# A nanobody against a DUF1289 domain, one side chain at a time

A glutamate stands out in this site, an acidic residue on a helical face rich in arginine and lysine, next to a glycine-containing loop. The target is a DUF1289 domain-containing protein from Azospirillaceae, and the binder is a nanobody. All structures and outcomes here were computed, and none was confirmed by experiment.

Target sequence: MKASADTSSPCVKRCGFEGGLCRGCLRTRAEVKGWKQLPDERKAEINARVRTEIAAVAGVREMRKLDKRIRKLEAKLEALRDKRAAIAGTSADARIRLVAG

Starting nanobody: QVQLVETGGGLVQAGGSLRLSCAASGNIDYITIRGWYRQAPGKQRELVAAIALTGFAVYADSVQGRFTISRDNAKNAVYLQMNSLTPEDTAVYFCNAPRFYDGDHDGLAEYWGQGTQVTVSS

A model of the two together, with the target as the first chain:
């Protein structure tokens, strides 16, 4: 028994073809313009390709979010280390002055 | 913020080959569609090829079968292998990273290189 092919339009209403592919649905201009006339087999092939690209894009987005969070945490860590070092230096200086006096 | 730099242009005899490279610098890890455009003197800039994140590529009819776009995602680099060149391929070639809708940001910046000259002599 064959599974039903995915023939639904992947349009997200964010059309733009500045890079040769729709920036929203990742179809070519020809694919978008001629969609209704395409046989179901062709629609399913295009949708499988688009699904694969969308999954890859989701992976890149997740990596970007993680990198942003990592950079924020690294900045916080460095600031805390600087603060700790400044307190330690002040305490050492105060001890030295007391011994001298 | 982001710079695209083309290399590999030059003078070549008809029937010859060139390979263009587009290096990206800056925070470009999320730019997923990359492309090549060209502009000959007195003509409008035209799309040559574009490539999606996983390697699906589209080509202008005039270069189909002769040019191959590819990308190396680890190096943030895009390449254009140009074979069987003719004088009609003479142009300044620009690499490009167009706007991309990622569900969160509409209107992400579009980036262009400064271009590299390709000249094909008869």
């Amino acid at each position: 028994m064959k599974a039903s092919a995915d023939t639904s339009s992947p349009c997200v209403k964010r059309c733009g073809f500045e890079g040769g592919l729709c920036r929203g649905c990742l179809r070519t201009r020809a694919e978008v313009k001629g969609w209704k006339q395409l046989p179901d087999e062709r629609k399913a092939e295009i949708n499988a390709r688009v699904r694969t690209e969308i999954a890859a894009v989701a992976g890149v987005r997740e990596m970007r979010k993680l990198d942003k969070r990592i950079r924020k945490l690294e900045a916080k860590l460095e600031a805390l280390r600087d603060k700790r070092a400044a307190i330690a230096g002040t305490s050492a200086d105060a001890r030295i002055r007391l011994v001298a006096g | 913020q982001v710079q695209l730099v083309e290399t590999g242009g030059g003078l070549v005899q008809a029937g010859g080959s060139l390979r263009l490279s587009c290096a990206a610098s800056g925070n470009i890890d999320y730019i997923t569609i990359r492309g090549w455009y060209r502009q000959a003197p007195g003509k409008q800039r035209e799309l040559v090829a574009a490539i999606a994140l996983t390697g699906f590529a589209v080509y202008a009819d005039s270069v189909q079968g002769r040019f191959t776009i590819s990308r190396d995602n680890a190096k943030n680099a895009v390449y254009l292998q140009m074979n069987s060149l003719t004088p009609e391929d003479t142009a300044v070639y620009f690499c490009n990273a167009p706007r991309f809708y990622d569900g969160d940001h509409d209107g992400l910046a579009e980036y262009w290189g400064q271009g590299t000259q390709v000249t094909v002599s008869s």

Numbering runs sequentially along each chain, with no antibody scheme. Every mutation was in the binder, and each candidate was built on and compared with the best design so far, initially the starting nanobody.

## CDR1 and the target's arginines

The first candidate combined Tyr30 to Trp in CDR1 with Asp106 to Val in CDR3. The tyrosine had rested against the target's Arg64, and the aspartate had formed a salt bridge with its Arg14. Predicted binding was essentially unchanged, so neither was kept. Trp30 lay against the target's Arg61 and Val106 found no lasting partner, while a new salt bridge from the binder's Asp29 to the target's Arg64 may have compensated.

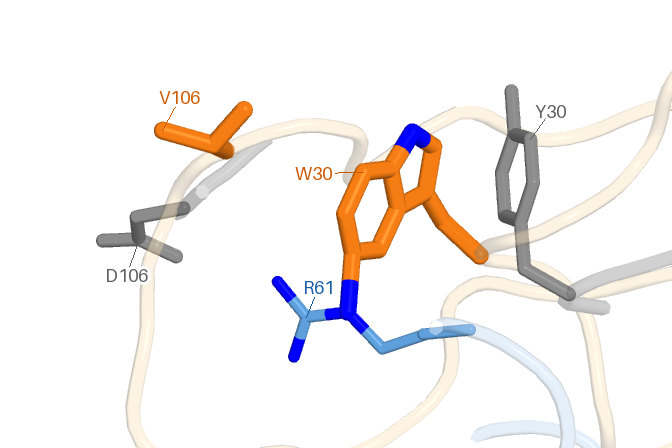
Tyr30 to Trp and Asp106 to Val with the target's Arg61, showing old side chains in gray, new ones in orange and target residues in blue. Throughout, dashed lines are the polar contacts of just the one model drawn; some don't hold up in repeat predictions, and the text doesn't count them.

Asp29 to Ala changed a CDR1 residue that had no consistent target contact in the starting design. It was computed to be neutral and was dropped. The alanine only grazed the target's Arg64, suggesting a peripheral position.

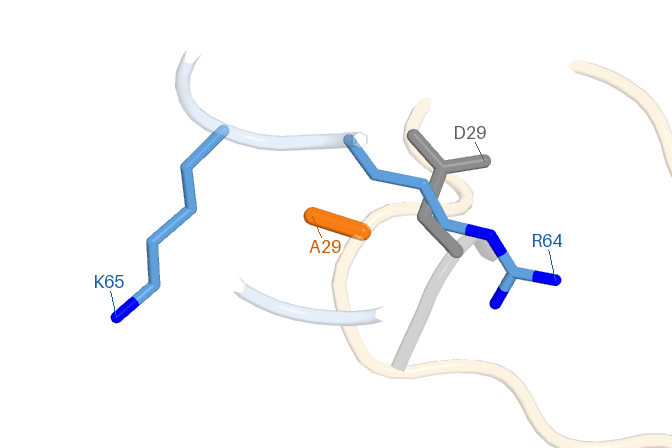
Asp29 to Ala, with the target's Arg64 and Lys65.

## CDR2, the helix and the neighboring loop

Ala52 to Thr enlarged a CDR2 side chain that sat against the target's Glu53. This was predicted to boost binding, giving a new best design so far. Thr52 kept the contact and added a hydrogen bond to the glutamate. The pose also shifted, bringing the binder's Leu47 against the target's Gly19 and ending a close approach between the binder's Arg99 and the target's Arg23. Better filling of the space, or relief of that repulsion, could explain the gain.

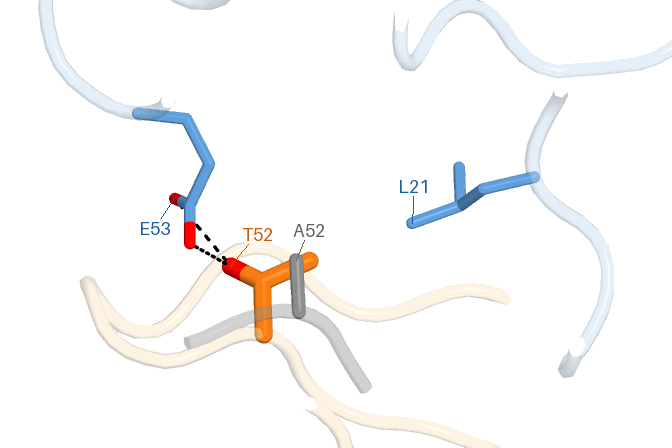
Ala52 to Thr, with the target's Leu21 and Glu53.

Next came Asp29 to Phe with Phe56 to Met. Asp29 now skimmed the target's Val60, while Phe56 in CDR2 lay across its Leu21, Thr28 and Arg49. The pair was computed to be unfavorable and was discarded. Phe29 remained marginal, and Met56 lost the target's Thr28. A flexible chain probably covered this patch less well than a flat ring, though the two mutations were not separated.

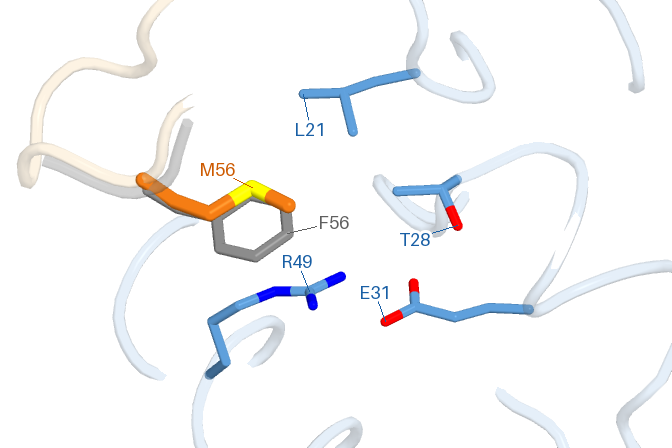
Phe56 to Met, with the target's Leu21, Thr28, Glu31 and Arg49.

Thr52 to Val was paired with Asp104 to Gln in CDR3, removing the hydrogen bond to the target's Glu53 and a salt bridge to its Arg64. Predicted binding held about level, and Thr52 and Asp104 stayed. Val52 still touched the glutamate, while Gln104 had no steady partner. In a shifted pose, the binder's Tyr37 hydrogen-bonded to the target's Gly19 backbone and the binder's Asp102 paired with the target's Arg61. The threonine's hydroxyl therefore seemed replaceable.

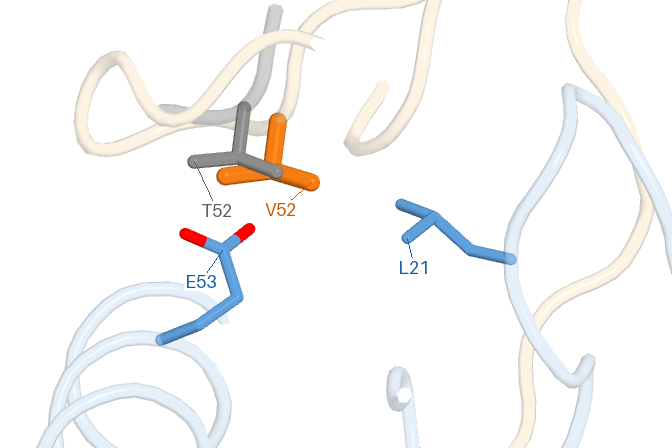
Thr52 to Val, with the target's Leu21 and Glu53.

Ile33 to Lys in CDR1 came with Pro98 to Glu in CDR3. The isoleucine had brushed the target's Glu18 and Leu21, and the proline had leaned on that same Glu18. Together they were computed to be favorable, and both were carried forward. Lys33 hydrogen-bonded to the backbone of the target's Glu18, whereas Glu98 put a like charge nearby. The lysine looked the likelier contributor, but it was never tested alone, and the binder's Tyr30, Leu53 and Thr54 also gained helix contacts.

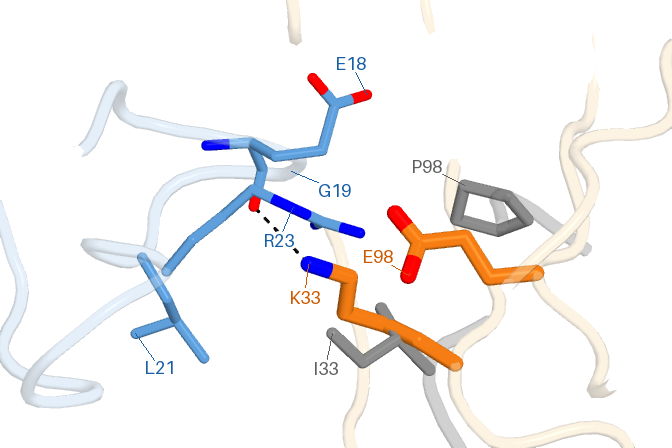
Ile33 to Lys and Pro98 to Glu, with the target's Glu18, Gly19, Leu21 and Arg23.

Leu53 to Asn and Thr54 to Asp altered adjacent CDR2 residues. The leucine had covered the target's Ala56, Val57 and Val60, while the threonine had touched its Thr52 and hydrogen-bonded to its Glu53. This candidate was predicted to diminish binding sharply and was rejected. Asn53 made only glancing contact with the target's Val60, and Asp54 faced the glutamate with a like charge. Lost hydrophobic burial and added repulsion were both plausible causes.

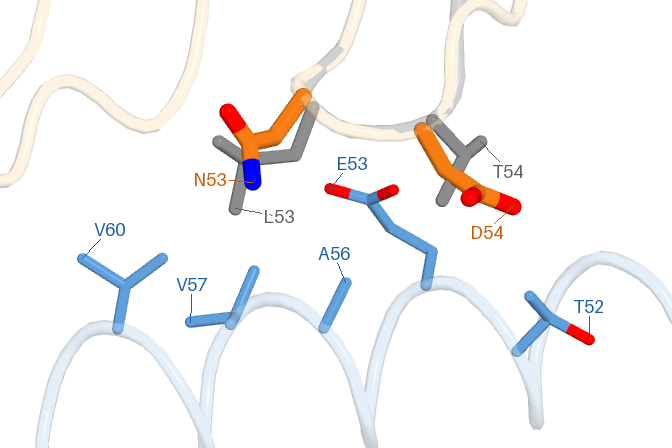
Leu53 to Asn and Thr54 to Asp, with the target's Thr52, Glu53, Ala56, Val57 and Val60.

## CDR3 and the charged rim

In CDR3, Gly103 to Asp was combined with Leu108 to Tyr. The glycine's backbone had hydrogen-bonded to the target's Arg64, and the leucine had no regular contact. The computed effect was negligible, and neither was adopted. Asp103 preserved the bond, which needs no particular side chain, and Tyr108 merely grazed the target's Glu18 and Val57.

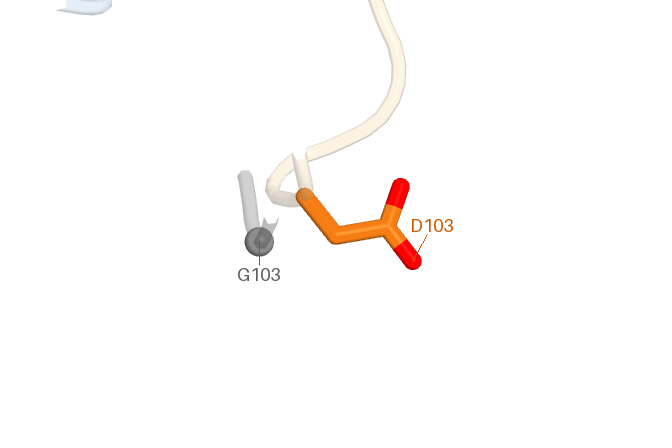
Gly103 to Asp, with no target residue close enough to be drawn.

Leu108 to Thr and Glu110 to Asp changed that same free leucine and a CDR3 acid near the target's Glu18. With predicted binding much the same, the best design so far stood. Thr108 stayed clear of the target, and the shorter Asp110 still sat near the glutamate, so any repulsion presumably remained.

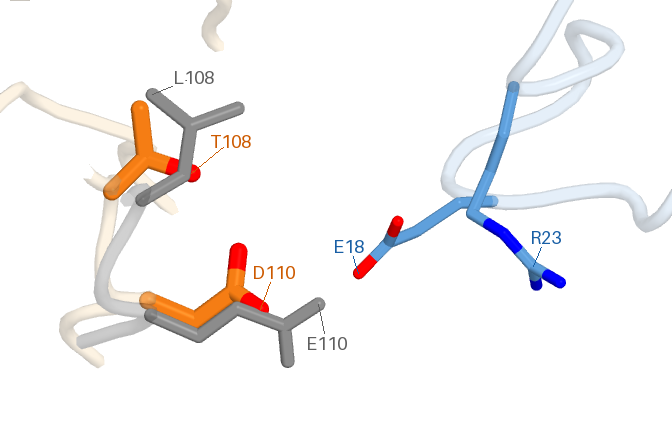
Leu108 to Thr and Glu110 to Asp, with the target's Glu18 and Arg23.

Ala50 to Thr in CDR2 accompanied Phe100 to Lys in CDR3. The alanine had just reached the target's Gly19, while the ring had spanned its Val57, Val60, Arg61 and Arg64. The combination was computed to be roughly neutral and was set aside. Thr50 hydrogen-bonded to the target's Gly19 backbone, and Lys100 formed a salt bridge with its Glu18, but the binder's Tyr101 and Gly103 lost their backbone bonds to the target's Arg64. Gains at the loop apparently offset losses along the helix.

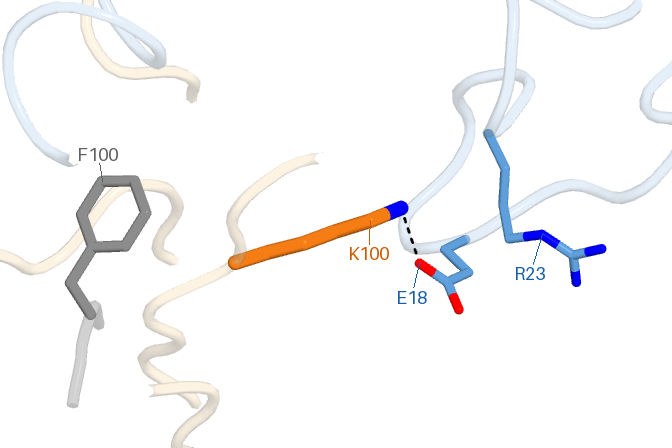
Phe100 to Lys, with the target's Glu18 and Arg23.

## Across the loop and helix

Phe56 to Asp, made alone, replaced the ring resting on the target's Thr28 and Arg49. It was computed to be strongly unfavorable, so the phenylalanine stayed. Asp56 touched only the arginine, without forming a salt bridge, and CDR3's backbone bonds to the target's Arg64 disappeared. Despite the positive charge nearby, this patch seemed to need a broad nonpolar surface.

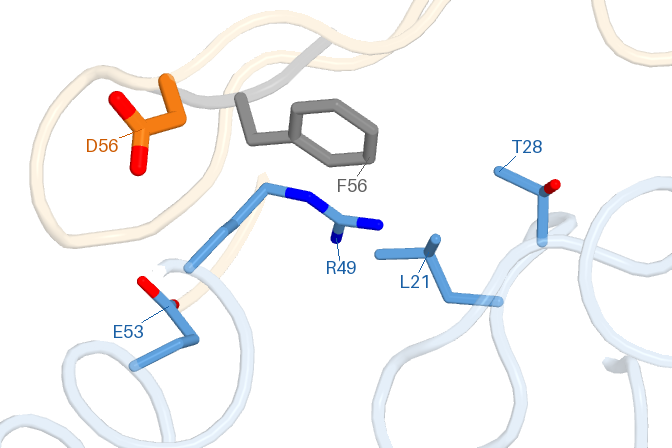
Phe56 to Asp, with the target's Leu21, Thr28, Arg49 and Glu53.

Val58 to Leu in CDR2 was tried with Glu98 to Gly. The valine had contacted the target's Gly20, Leu21 and Thr28, and the glutamate had sat near its Glu18. No real change in binding was predicted, and both were left behind. Gly98 removed the like-charge pairing, but Leu58 lost the target's Thr28, and the binder's Lys33 and Leu53 gave up contacts too. These effects may have canceled.

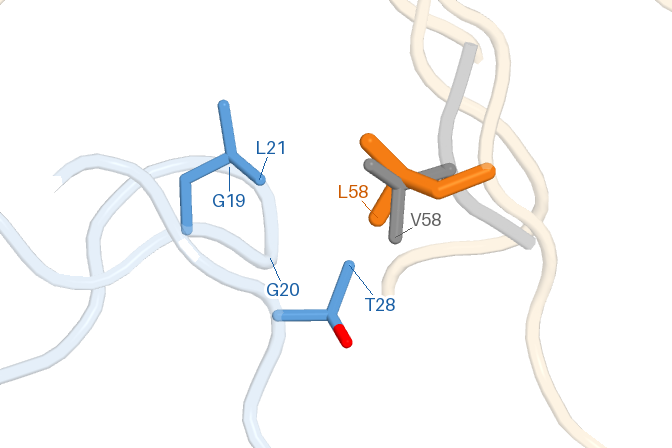
Val58 to Leu, with the target's Gly19, Gly20, Leu21 and Thr28.

Thr32 to Ile in CDR1 came with Thr52 to His. The first threonine had only skimmed the target's Val60, and the second had hydrogen-bonded to its Glu53. The pair was predicted to boost binding and became the best design so far. Ile32 settled against the valine, while His52 lay against the target's Gly19 and Leu21 and hydrogen-bonded to the glycine's backbone. The binder's Lys33 traded its backbone bond for a salt bridge with the target's Glu18. A closer fit at either the helix or the loop could have been responsible.

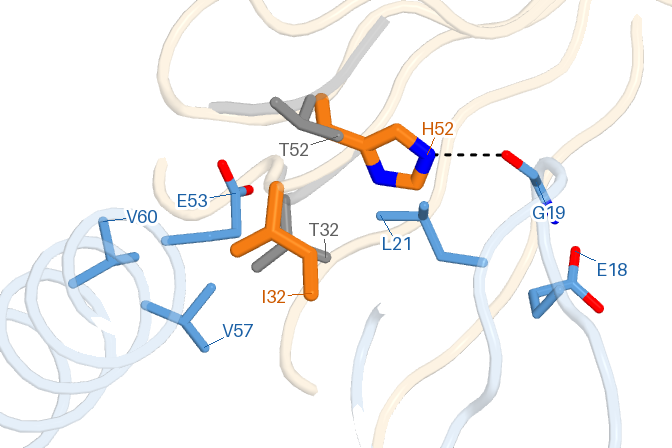
Thr32 to Ile and Thr52 to His, with the target's Glu18, Gly19, Leu21, Glu53, Val57 and Val60.

Asp102 to Asn and Gly103 to Asn changed two CDR3 residues, one lightly touching the target's Arg64 and Lys68, the other bonded through its backbone to that arginine. Computed binding hardly moved, and neither was retained. Asn102 had no persistent contact, and Asn103 kept the backbone bond, again suggesting that the side chain there mattered little.

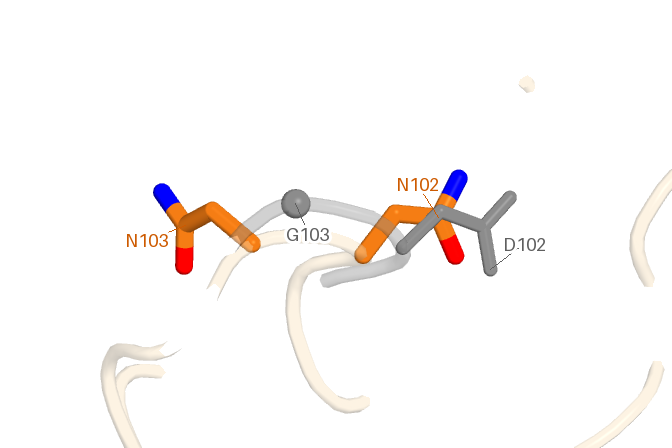
Asp102 to Asn and Gly103 to Asn, with no target residue near enough to be shown.

Leu53 to Asn was combined with Phe56 to Pro. The leucine had covered the target's Ala56, Val57 and Val60, with its backbone bonded to the target's Glu53, and the ring had covered the target's Leu21, Thr28 and Arg49. A large drop in binding was predicted, and the candidate was discarded. It could not be placed reliably on the target, so its contacts were unknown. Removing both hydrophobic side chains was a likely cause, and proline may also have distorted CDR2.

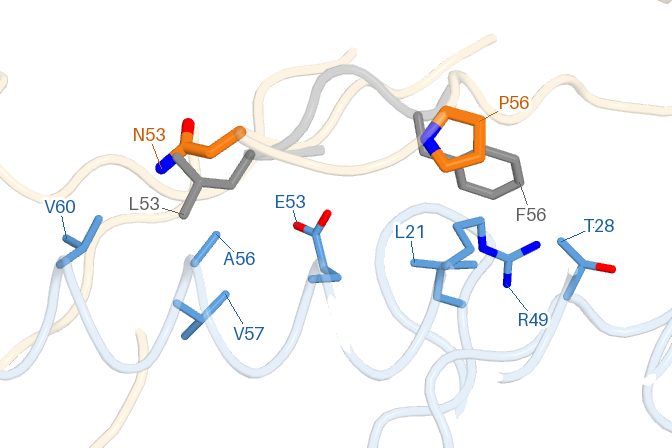
Leu53 to Asn and Phe56 to Pro laid onto the earlier pose, with the target's Leu21, Thr28, Arg49, Glu53, Ala56, Val57 and Val60.

Leu53 to Ile and Phe56 to Val put branched hydrophobic residues against those same two patches. This was computed to be unfavorable and was not kept. Ile53 held the backbone bond but lost the target's Val57, and Val56 reached only its Arg49. Shape and reach evidently counted as well as hydrophobicity, although the loss could not be divided between the two.

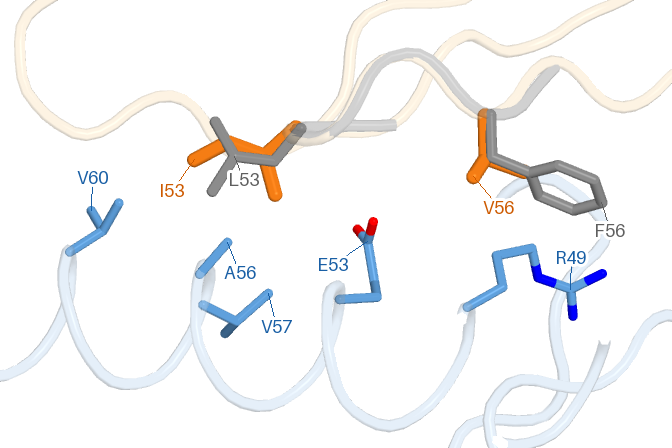
Leu53 to Ile and Phe56 to Val, with the target's Arg49, Glu53, Ala56, Val57 and Val60.

## What this target wants

The best design overall carried Thr32 to Ile, Ile33 to Lys, Ala52 to His (by way of Thr) and Pro98 to Glu. It was predicted to bind far better than the starting nanobody, with moderate confidence in the modelled interface.

Its sequence: QVQLVETGGGLVQAGGSLRLSCAASGNIDYIIKRGWYRQAPGKQRELVAAIHLTGFAVYADSVQGRFTISRDNAKNAVYLQMNSLTPEDTAVYFCNAERFYDGDHDGLAEYWGQGTQVTVSS

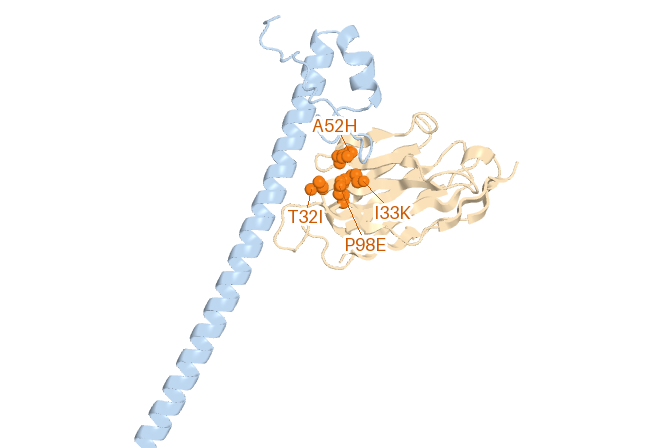
The final complex, with the target in pale blue, the binder in pale orange and side chains that differ from the start as orange spheres.

The predictions favored a hydrophobic core in CDR2. The clearest case was the binder's Phe56, a broad ring over the target's Leu21, Thr28 and Arg49. Beside it, they favored Leu53 on the helix's nonpolar patch and Thr54 as a neutral hydrogen-bond partner for the target's Glu53.

Around that core, the favored binder had something larger than alanine at position 52, a hydrophobic Ile32 against the target's Val60, and a positive Lys33 by its Glu18, though the last two were introduced only in pairs. CDR3 held the target's Arg64 largely through backbone bonds and tolerated several side-chain changes.

The predictions argued against small or charged residues at binder position 56, and against making position 53 polar while placing an acid at 54. The binder's Glu98 and Glu110 remained close to the target's Glu18, so their negative charges should not be copied as established advantages.